Researcher: The binder covers a largely helical surface of a Sel1 repeat family protein from Flavobacterium pectinovorum, where leucines and a tyrosine lie beside charged side chains.

The target is: MNTYKETRGILLMLYSEVELSEEKKLTFYNEYIYKIRKLAYSGNTDAQYDLAQHYEDIGFLGDPNPCFNNSKRFYWYLKAAKNNNGAAYNNLADLTERGDGCEMDLNKALDYYKKSMELGDALGKKNYKKMLRDLNKGGIYNAL

The starting minibinder is: MKTEEELEAELDSARRAYRVLMKQYRKAKKEGKSNEADYFARLIGDAIELIEELEAQLEEVRRQ

A model of the two together, with the target as the first chain:
Amino acid sequence: MNTYKETRGILLMLYSEVELSEEKKLTFYNEYIYKIRKLAYSGNTDAQYDLAQHYEDIGFLGDPNPCFNNSKRFYWYLKAAKNNNGAAYNNLADLTERGDGCEMDLNKALDYYKKSMELGDALGKKNYKKMLRDLNKGGIYNAL
Amino acid sequence: MKTEEELEAELDSARRAYRVLMKQYRKAKKEGKSNEADYFARLIGDAIELIEELEAQLEEVRRQ
């Protein structure tokens, strides 16, 4: 059975129920993330992307995320990206461009944005073209 | 299997989720929060699939 799709249904419940308490929202989210973690370790690419999102700086309630972890979000975006997740490459590129969870490397970030674009990610395409323009301007002036 | 009443309740719930998610998506897009917008966009896709599945099931139940 497709347990990833069923697991997404748990997350969807956060938005379908009328006026959930914060405690109940956390209960649903914890069940969702428990199942996502198992799927991610089993190699499910979409779950690896979702697990990376779990470690982002803003949590599912819109507040600063107590689970924020720079190294873990980088790790799981990398895992998903290597399994051809274009959105993961875009996020990996953003982290690499800023040096978050890794050494800052603008050339590697550009390559990650390019891979994101090649995998069909619209945001990756936009960011690749923007960064290419920015580096071209900076490179021209720096060379002088 | 599910009754017409049960399917109608589930469909109402899925449509509520769709409306809430769309509002949040538009807000994230307007504010330039790309990761947040992507999060909601994926959930909107989940909601649309569920709505379509429930509509098909409801149509089948109503034909019987």
């Amino acid at each position: 059975m497709n347990t990833y799709k069923e697991t997404r249904g748990i997350l969807l419940m956060l938005y379908s129920e009328v006026e959930l308490s914060e405690e109940k929202k956390l209960t649903f989210y914890n069940e969702y993330i428990y199942k996502i973690r198992k799927l991610a370790y089993s190699g499910n690419t979409d779950a690896q992307y979702d697990l990376a999102q779990h470690y982002e700086d803003i949590g599912f309630l819109g507040d600063p995320n107590p689970c924020f972890n720079n190294s873990k979000r980088f790790y799981w975006y990398l895992k998903a990206a290597k399994n051809n997740n274009g959105a993961a490459y875009n996020n990996l590129a953003d982290l690499t461009e800023r040096g978050d969870g890794c050494e800052m490397d603008l050339n590697k970030a550009l390559d990650y944005y390019k891979k994101s674009m090649e995998l069909g990610d619209a945001l990756g395409k936009k960011n690749y073209k923007k960064m290419l323009r920015d580096l071209n301007k900076g490179g021209i002036y720096n060379a002088l | 299997m599910k009754t017409e009443e049960e399917l109608e309740a589930e469909l109402d719930s899925a449509r509520r989720a769709y409306r809430v998610l769309m509002k949040q998506y538009r807000k994230a897009k307007k504010e330039g929060k790309s990761n947040e917008a992507d999060y909601f966009a994926r959930l909107i896709g989940d909601a649309i699939e569920l709505i379509e599945e429930l509509e098909a099931q409801l149509e089948e139940v109503r034909r019987q």

Modeller: Every structure and effect here is computed rather than measured, with outcomes judged by how a predicted interface scores. Binder helices 1 and 2 meet around target Tyr15, and helix 2 also reaches target Lys5, Arg8 and Asp50. Each mutant is compared with the template, the best design so far.

Researcher: On helix 2, Leu43 touches target Arg8, Leu11, Leu12 and Tyr15, and Asp46 pairs with Arg8. What about leucine 43 to tryptophan with aspartate 46 to leucine?

Modeller: The predicted effect is negative. Trp43 trades target Tyr15 for Tyr32, and Leu46 touches Arg8 without a salt bridge. Either loss could matter.

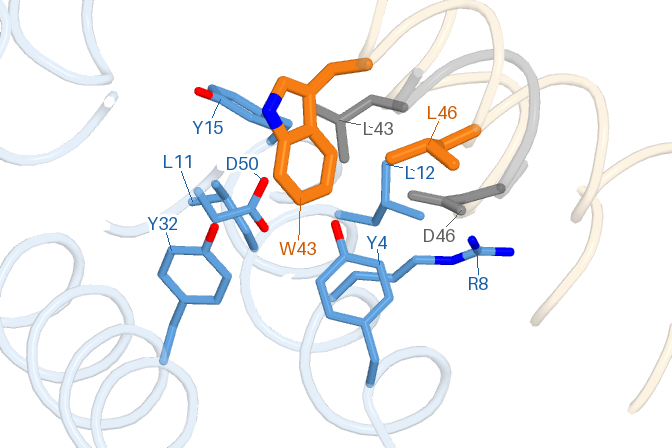
Leucine 43 to tryptophan and aspartate 46 to leucine near target Arg8 and Tyr15, with old side chains gray, new ones orange and target residues blue. Here and below, any dashes link polar atoms that lie close in one sampled model; some don't hold up in repeat predictions, and the text doesn't count them.

Researcher: Also on helix 2, Tyr39 touches target Leu11 and hydrogen-bonds to Tyr15, while Ala47 meets target Leu12. And tyrosine 39 to phenylalanine with alanine 47 to proline?

Modeller: This scores far below the template, with no reliable placement. Phenylalanine lacks the bonding hydroxyl, and proline may distort the helix.

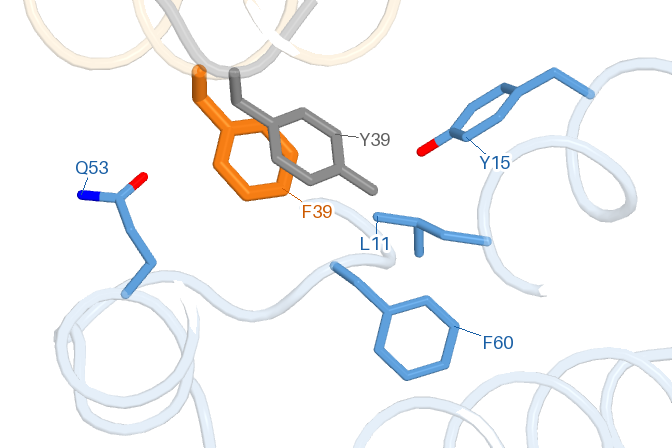
Tyrosine 39 to phenylalanine, overlaid on the template pose, near target Leu11 and Tyr15.

Researcher: On helix 1, Ala17 touches target Tyr15 and Ser16, and Val20 shares Tyr15. What about alanine 17 to tyrosine with valine 20 to methionine?

Modeller: That is expected to reduce affinity greatly. The pose becomes uncertain, perhaps because larger side chains crowd target Tyr15.

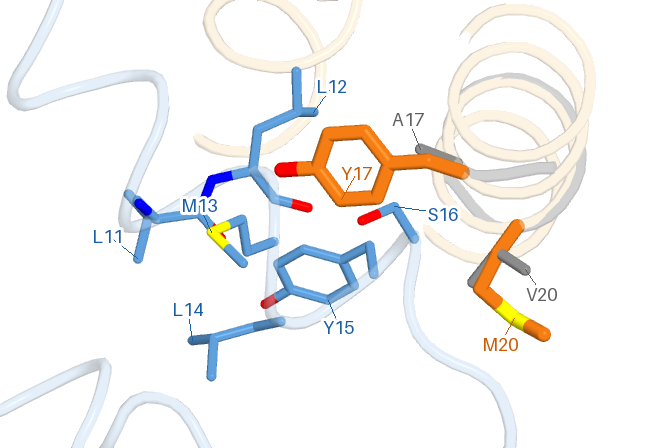
Alanine 17 to tyrosine and valine 20 to methionine, overlaid on the template pose, near target Tyr15 and Ser16.

Researcher: Leu43 sits against the target's leucines, and Glu53 on helix 2 pairs with target Lys5. How does leucine 43 to methionine with glutamate 53 to proline fare?

Modeller: It is predicted to be very damaging, leaving no dependable pose. Proline removes a charge and may disrupt the helix, though methionine could also fit poorly.

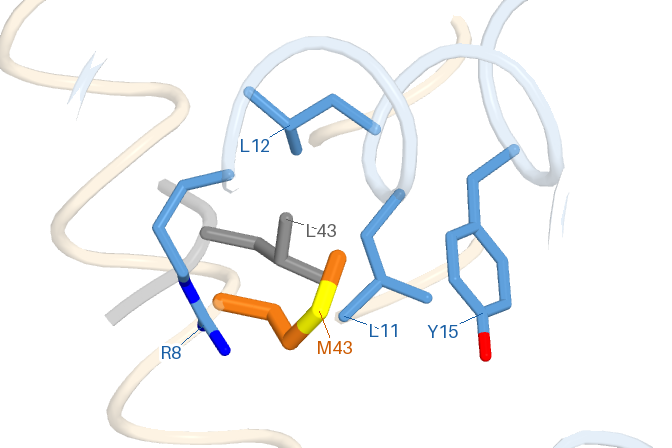
Leucine 43 to methionine beside target Leu11 and Leu12.

Researcher: Arg42 on helix 2 hydrogen-bonds to target Tyr4, touches Tyr49 and pairs with Asp50. What about arginine 42 to alanine, plus glutamate 53 to alanine opposite target Lys5?

Modeller: The predicted effect is strongly negative. The binder has no clear placement, plausibly because two salt bridges and a hydrogen bond disappear together.

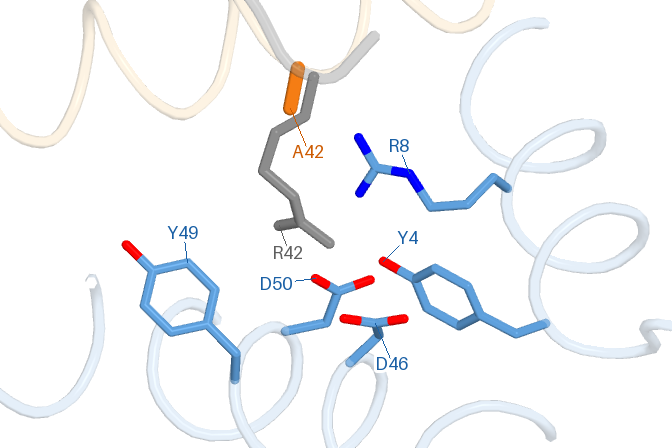
Arginine 42 to alanine near target Tyr4, Tyr49 and Asp50.

Researcher: Asp38 on helix 2 hydrogen-bonds to target Tyr49. And aspartate 38 to tryptophan, with glutamate 53 to leucine at the Lys5 contact?

Modeller: The mutant scores far below the template. Trp38 still bonds to Tyr49 and adds target Ala87, while Leu53 loses touch. The added bulk or lost charges may be responsible.

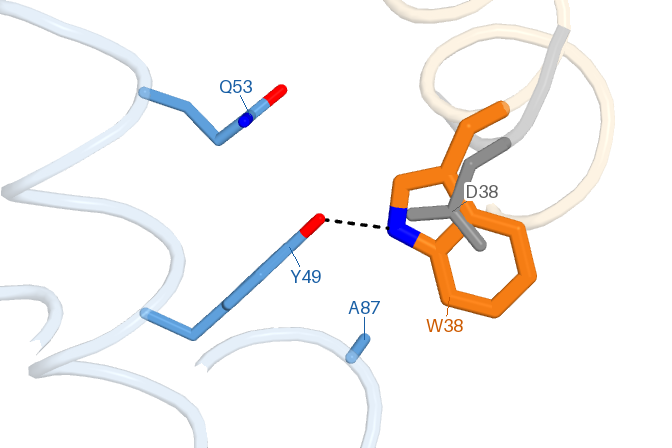
Aspartate 38 to tryptophan near target Tyr49 and Ala87.

Researcher: Ser34 on helix 2 rests on target Leu123. What of serine 34 to glutamate, with glutamate 53 to aspartate facing target Lys5?

Modeller: The pair is predicted to be tolerated, without gain, so the template stays. Glu34 keeps the Leu123 contact and Asp53 loses its salt bridge, suggesting that bridge is dispensable.

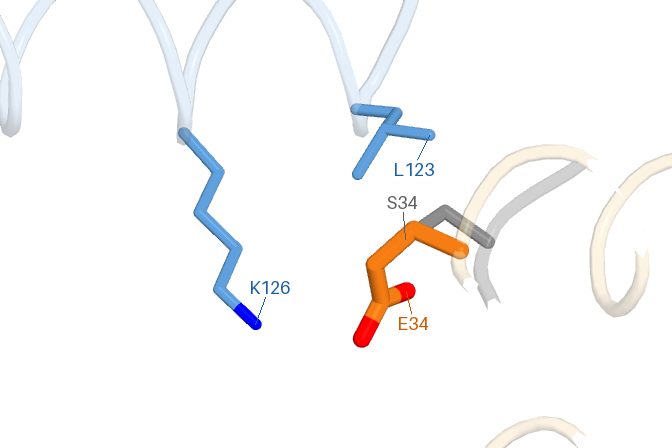
Serine 34 to glutamate near target Leu123 and Lys126.

Researcher: Val20 touches target Tyr15, and Asp46 pairs with target Arg8. What follows from valine 20 to threonine with aspartate 46 to asparagine?

Modeller: They are predicted to diminish binding sharply, and the pose is unresolved. Neutral asparagine cannot form the salt bridge, a possible cause, although threonine may contribute.

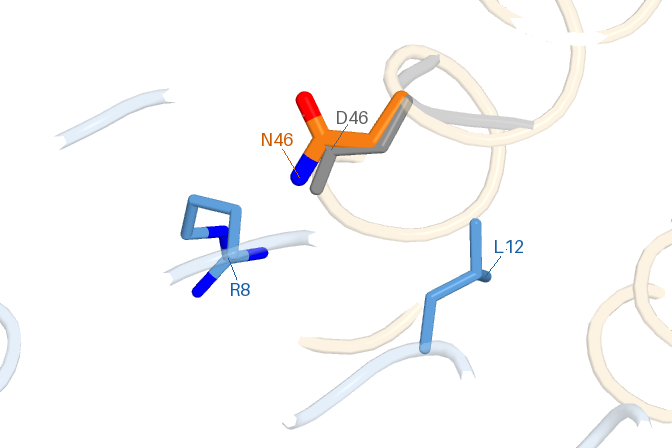
Aspartate 46 to asparagine, overlaid on the template pose, near target Arg8 and Leu12.

Researcher: Ala17 lies against target Tyr15 and Ser16, while Arg42 links target Tyr4 and Asp50. What about alanine 17 to leucine with arginine 42 to glycine?

Modeller: Predicted affinity is greatly reduced, and no trustworthy pose emerges. Glycine removes arginine's polar contacts and may loosen the helix, while leucine may be too large.

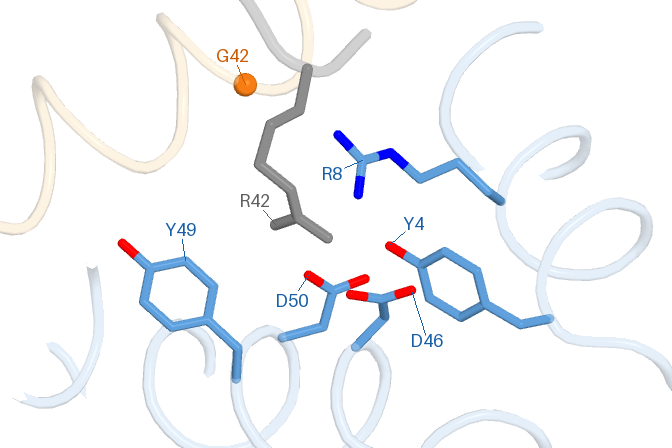
Arginine 42 to glycine near target Tyr4 and Asp50.

Researcher: Ala17 and Leu43 both touch target Tyr15. How about alanine 17 to glycine with leucine 43 to isoleucine?

Modeller: The predicted effect is strongly negative, with the placement in doubt. Glycine removes a methyl group and isoleucine branches nearer the backbone, so either might spoil close packing.

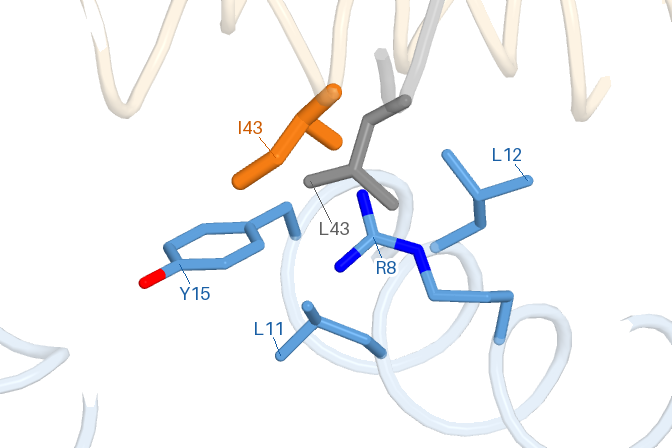
Leucine 43 to isoleucine near target Leu11, Leu12 and Tyr15.

Researcher: Leu50 on helix 2 grazes target Leu12. What about leucine 50 to arginine, with alanine 17 to asparagine against target Tyr15 and Ser16?

Modeller: This is predicted to be highly damaging. Contacts cannot be assigned reliably, but polar groups may be unwelcome so near the target's leucines.

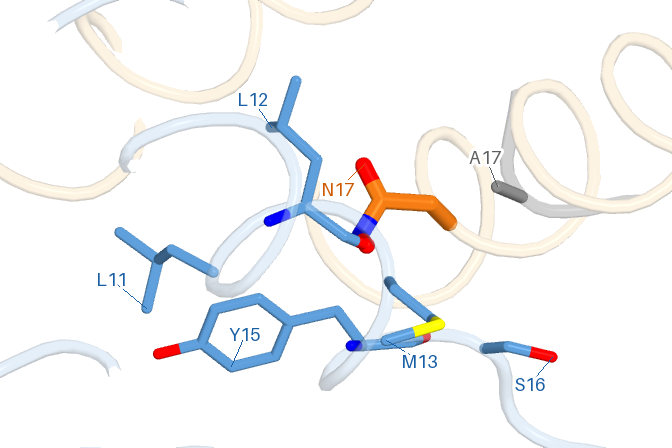
Alanine 17 to asparagine near target Leu12, Tyr15 and Ser16.

Researcher: Asn35 on helix 2 brushes target Gln53, Glu56 and Asn91, and Asp38 bonds to target Tyr49. And asparagine 35 to arginine with aspartate 38 to leucine?

Modeller: It scores about level with the template, which stays. Arg35 forms salt bridges with target Glu56 and Asp94 but approaches Arg73 and Arg98, while Leu38 loses the hydrogen bond. Gains and costs may cancel.

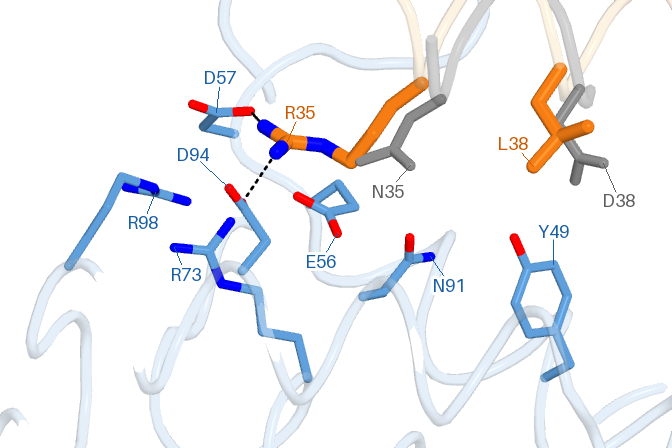
Asparagine 35 to arginine and aspartate 38 to leucine near target Tyr49, Glu56 and Asp94.

Researcher: Val20 and Leu21 on helix 1 both lean on target Tyr15. What about valine 20 to asparagine with leucine 21 to valine?

Modeller: That is expected to enhance affinity and becomes the template. Both still touch Tyr15, and Asn20 hydrogen-bonds to the target backbone at Tyr15 and Glu17. Binder Ala17 gains target Leu12, though binder Ser13 and Asp38 lose hydrogen bonds. The amide may anchor helix 1, but valine's share cannot be separated.

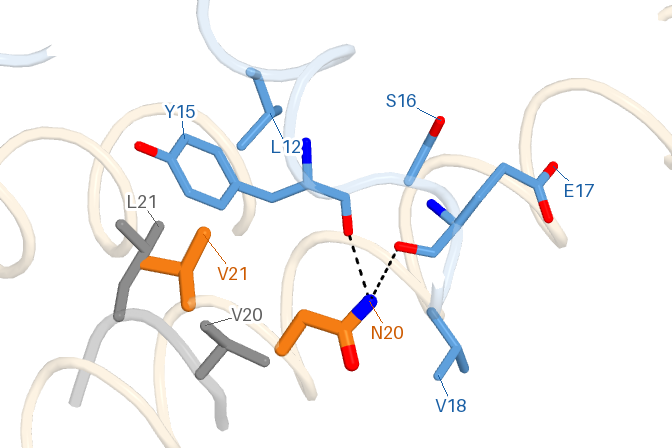
Valine 20 to asparagine and leucine 21 to valine near target Tyr15 and Glu17.

Researcher: Ser13 on helix 1 now only skims target Met13 and Ser16, and binder Asn35 has no consistent partner. What about serine 13 to alanine with asparagine 35 to lysine?

Modeller: The predicted effect is positive, and both substitutions carry forward. Ala13 skims the same residues, Lys35 just reaches target Asp94, and binder Arg42 gains contact with target Tyr49. Charge attraction or alanine's helix preference might help, but these light contacts explain little.

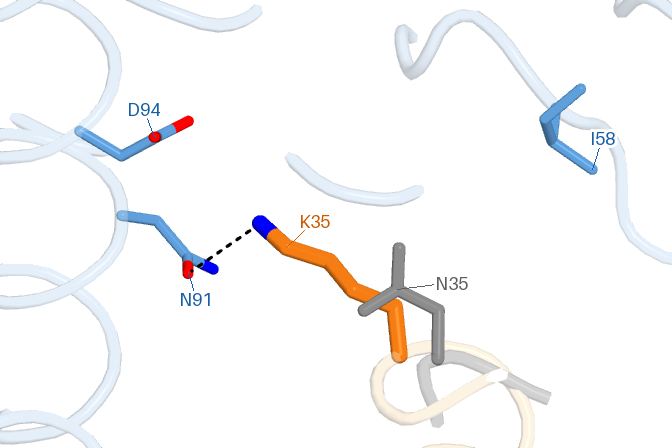
Asparagine 35 to lysine near target Ile58, Asn91 and Asp94.

Researcher: Here Asn20 bonds to the backbone of target Tyr15, and Asp38 grazes target Leu123. And asparagine 20 to isoleucine with aspartate 38 to tryptophan?

Modeller: This mutant scores below the template. Ile20 touches target Tyr15, Glu17 and Val18, and Trp38 hydrogen-bonds to target Tyr49. Losing the backbone bond may hurt, although both mutants containing Trp38 fare poorly.

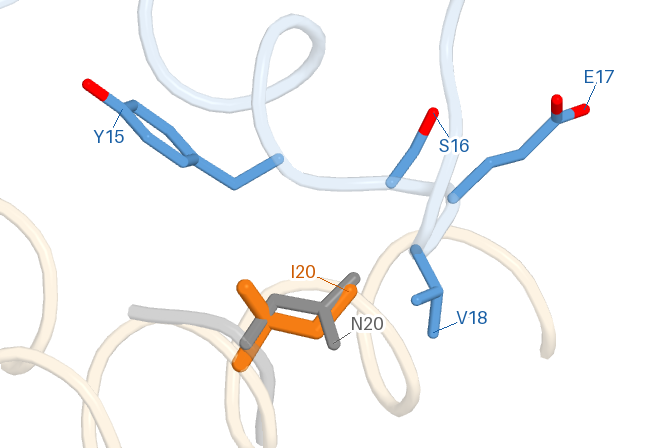
Asparagine 20 to isoleucine near target Tyr15, Glu17 and Val18.

Researcher: On helix 1, Ala13 brushes target Met13 and Ser16, and Arg16 bonds to that serine's backbone. What of alanine 13 to methionine with arginine 16 to glutamate?

Modeller: The predicted effect is about neutral, so the template stands. The new methionine remains peripheral, and Glu16 touches target Ser16 without the hydrogen bond. Both positions seem permissive.

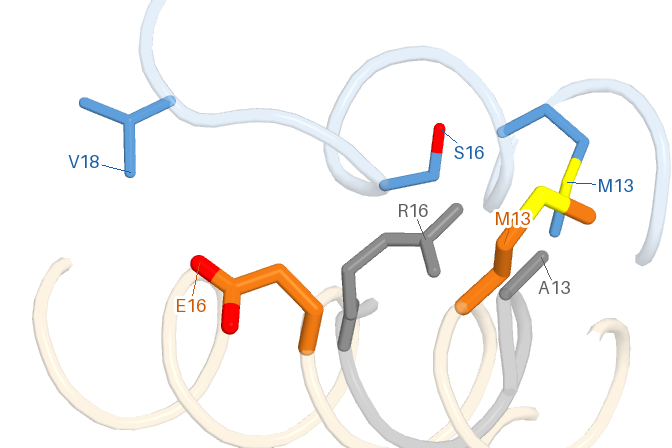
Arginine 16 to glutamate and alanine 13 to methionine near target Met13 and Ser16.

Researcher: Lys35 lightly contacts target Asp94, and Leu43 meets target Leu11, Leu12 and Tyr15. How about lysine 35 to aspartate with leucine 43 to phenylalanine?

Modeller: That is predicted to diminish binding greatly, leaving the pose uncertain. Aspartate may repel target Asp94, and the ring may not fit leucine's space.

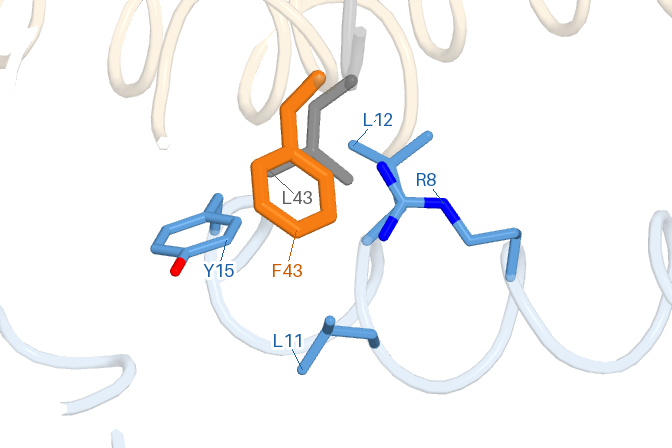
Leucine 43 to phenylalanine near target Leu11, Leu12 and Tyr15.

Researcher: Phe40 on helix 2 rests against target Tyr15, and Asp46 pairs with target Arg8. What about phenylalanine 40 to tyrosine with aspartate 46 to alanine?

Modeller: It scores far below the template. Both keep their neighbours, but Ala46 forms no salt bridge. Binder Glu49 switches from target Lys5 to Arg8, and binder Tyr39 loses its Leu11 contact and Tyr15 hydrogen bond. The missing charge or added hydroxyl could drive this rearrangement.

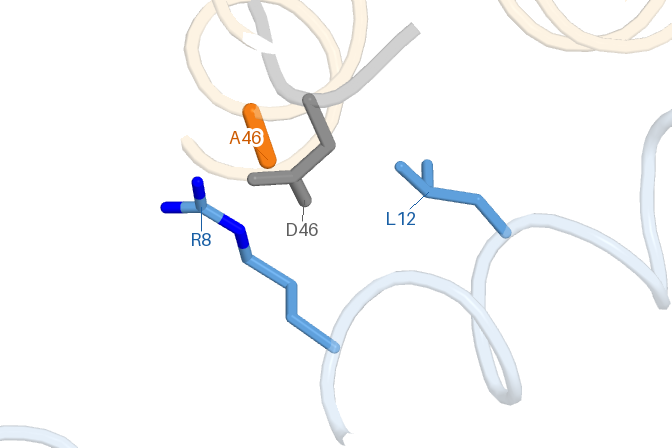
Aspartate 46 to alanine near target Arg8 and Leu12.

Researcher: Which design is best overall?

Modeller: The one carrying Ala13, Asn20, Val21 and Lys35. It scores far above the start and has a confidently predicted interface.

Its sequence is: MKTEEELEAELDAARRAYRNVMKQYRKAKKEGKSKEADYFARLIGDAIELIEELEAQLEEVRRQ

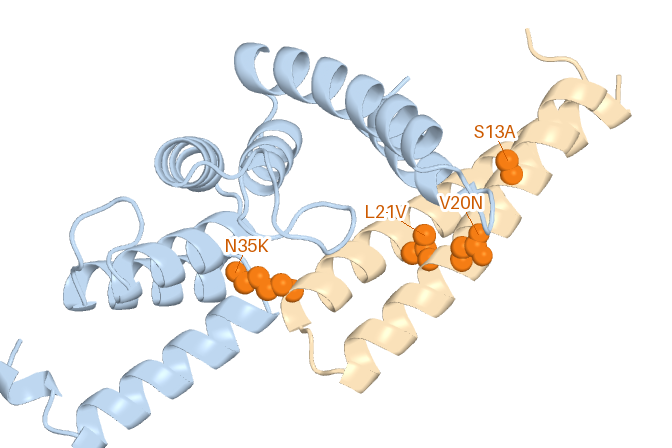
The final complex, with the target pale blue, the binder pale orange and substituted side chains as orange spheres.

Researcher: What does this target want from a binder?

Modeller: The predictions favor close hydrophobic packing over target Leu11, Leu12 and Tyr15, supplied by the binder's small Ala17 and Ala47, aliphatic Val21 and Leu43, and aromatic Tyr39 and Phe40. Target Tyr15 also takes hydrogen bonds from the Tyr39 hydroxyl and, at its backbone, the Asn20 amide. Around that patch they favor complementary charges: Arg42 for target Asp50, Asp46 for target Arg8, and Glu49 for target Lys5. Binder positions 13, 16 and 34 look more forgiving.

They disfavor prolines in helix 2, tryptophan at 38, replacing Ala17 or Leu43, and removing the charge at 42 or 46. Because the substitutions come in pairs, these warnings rest on recurring patterns rather than isolated effects.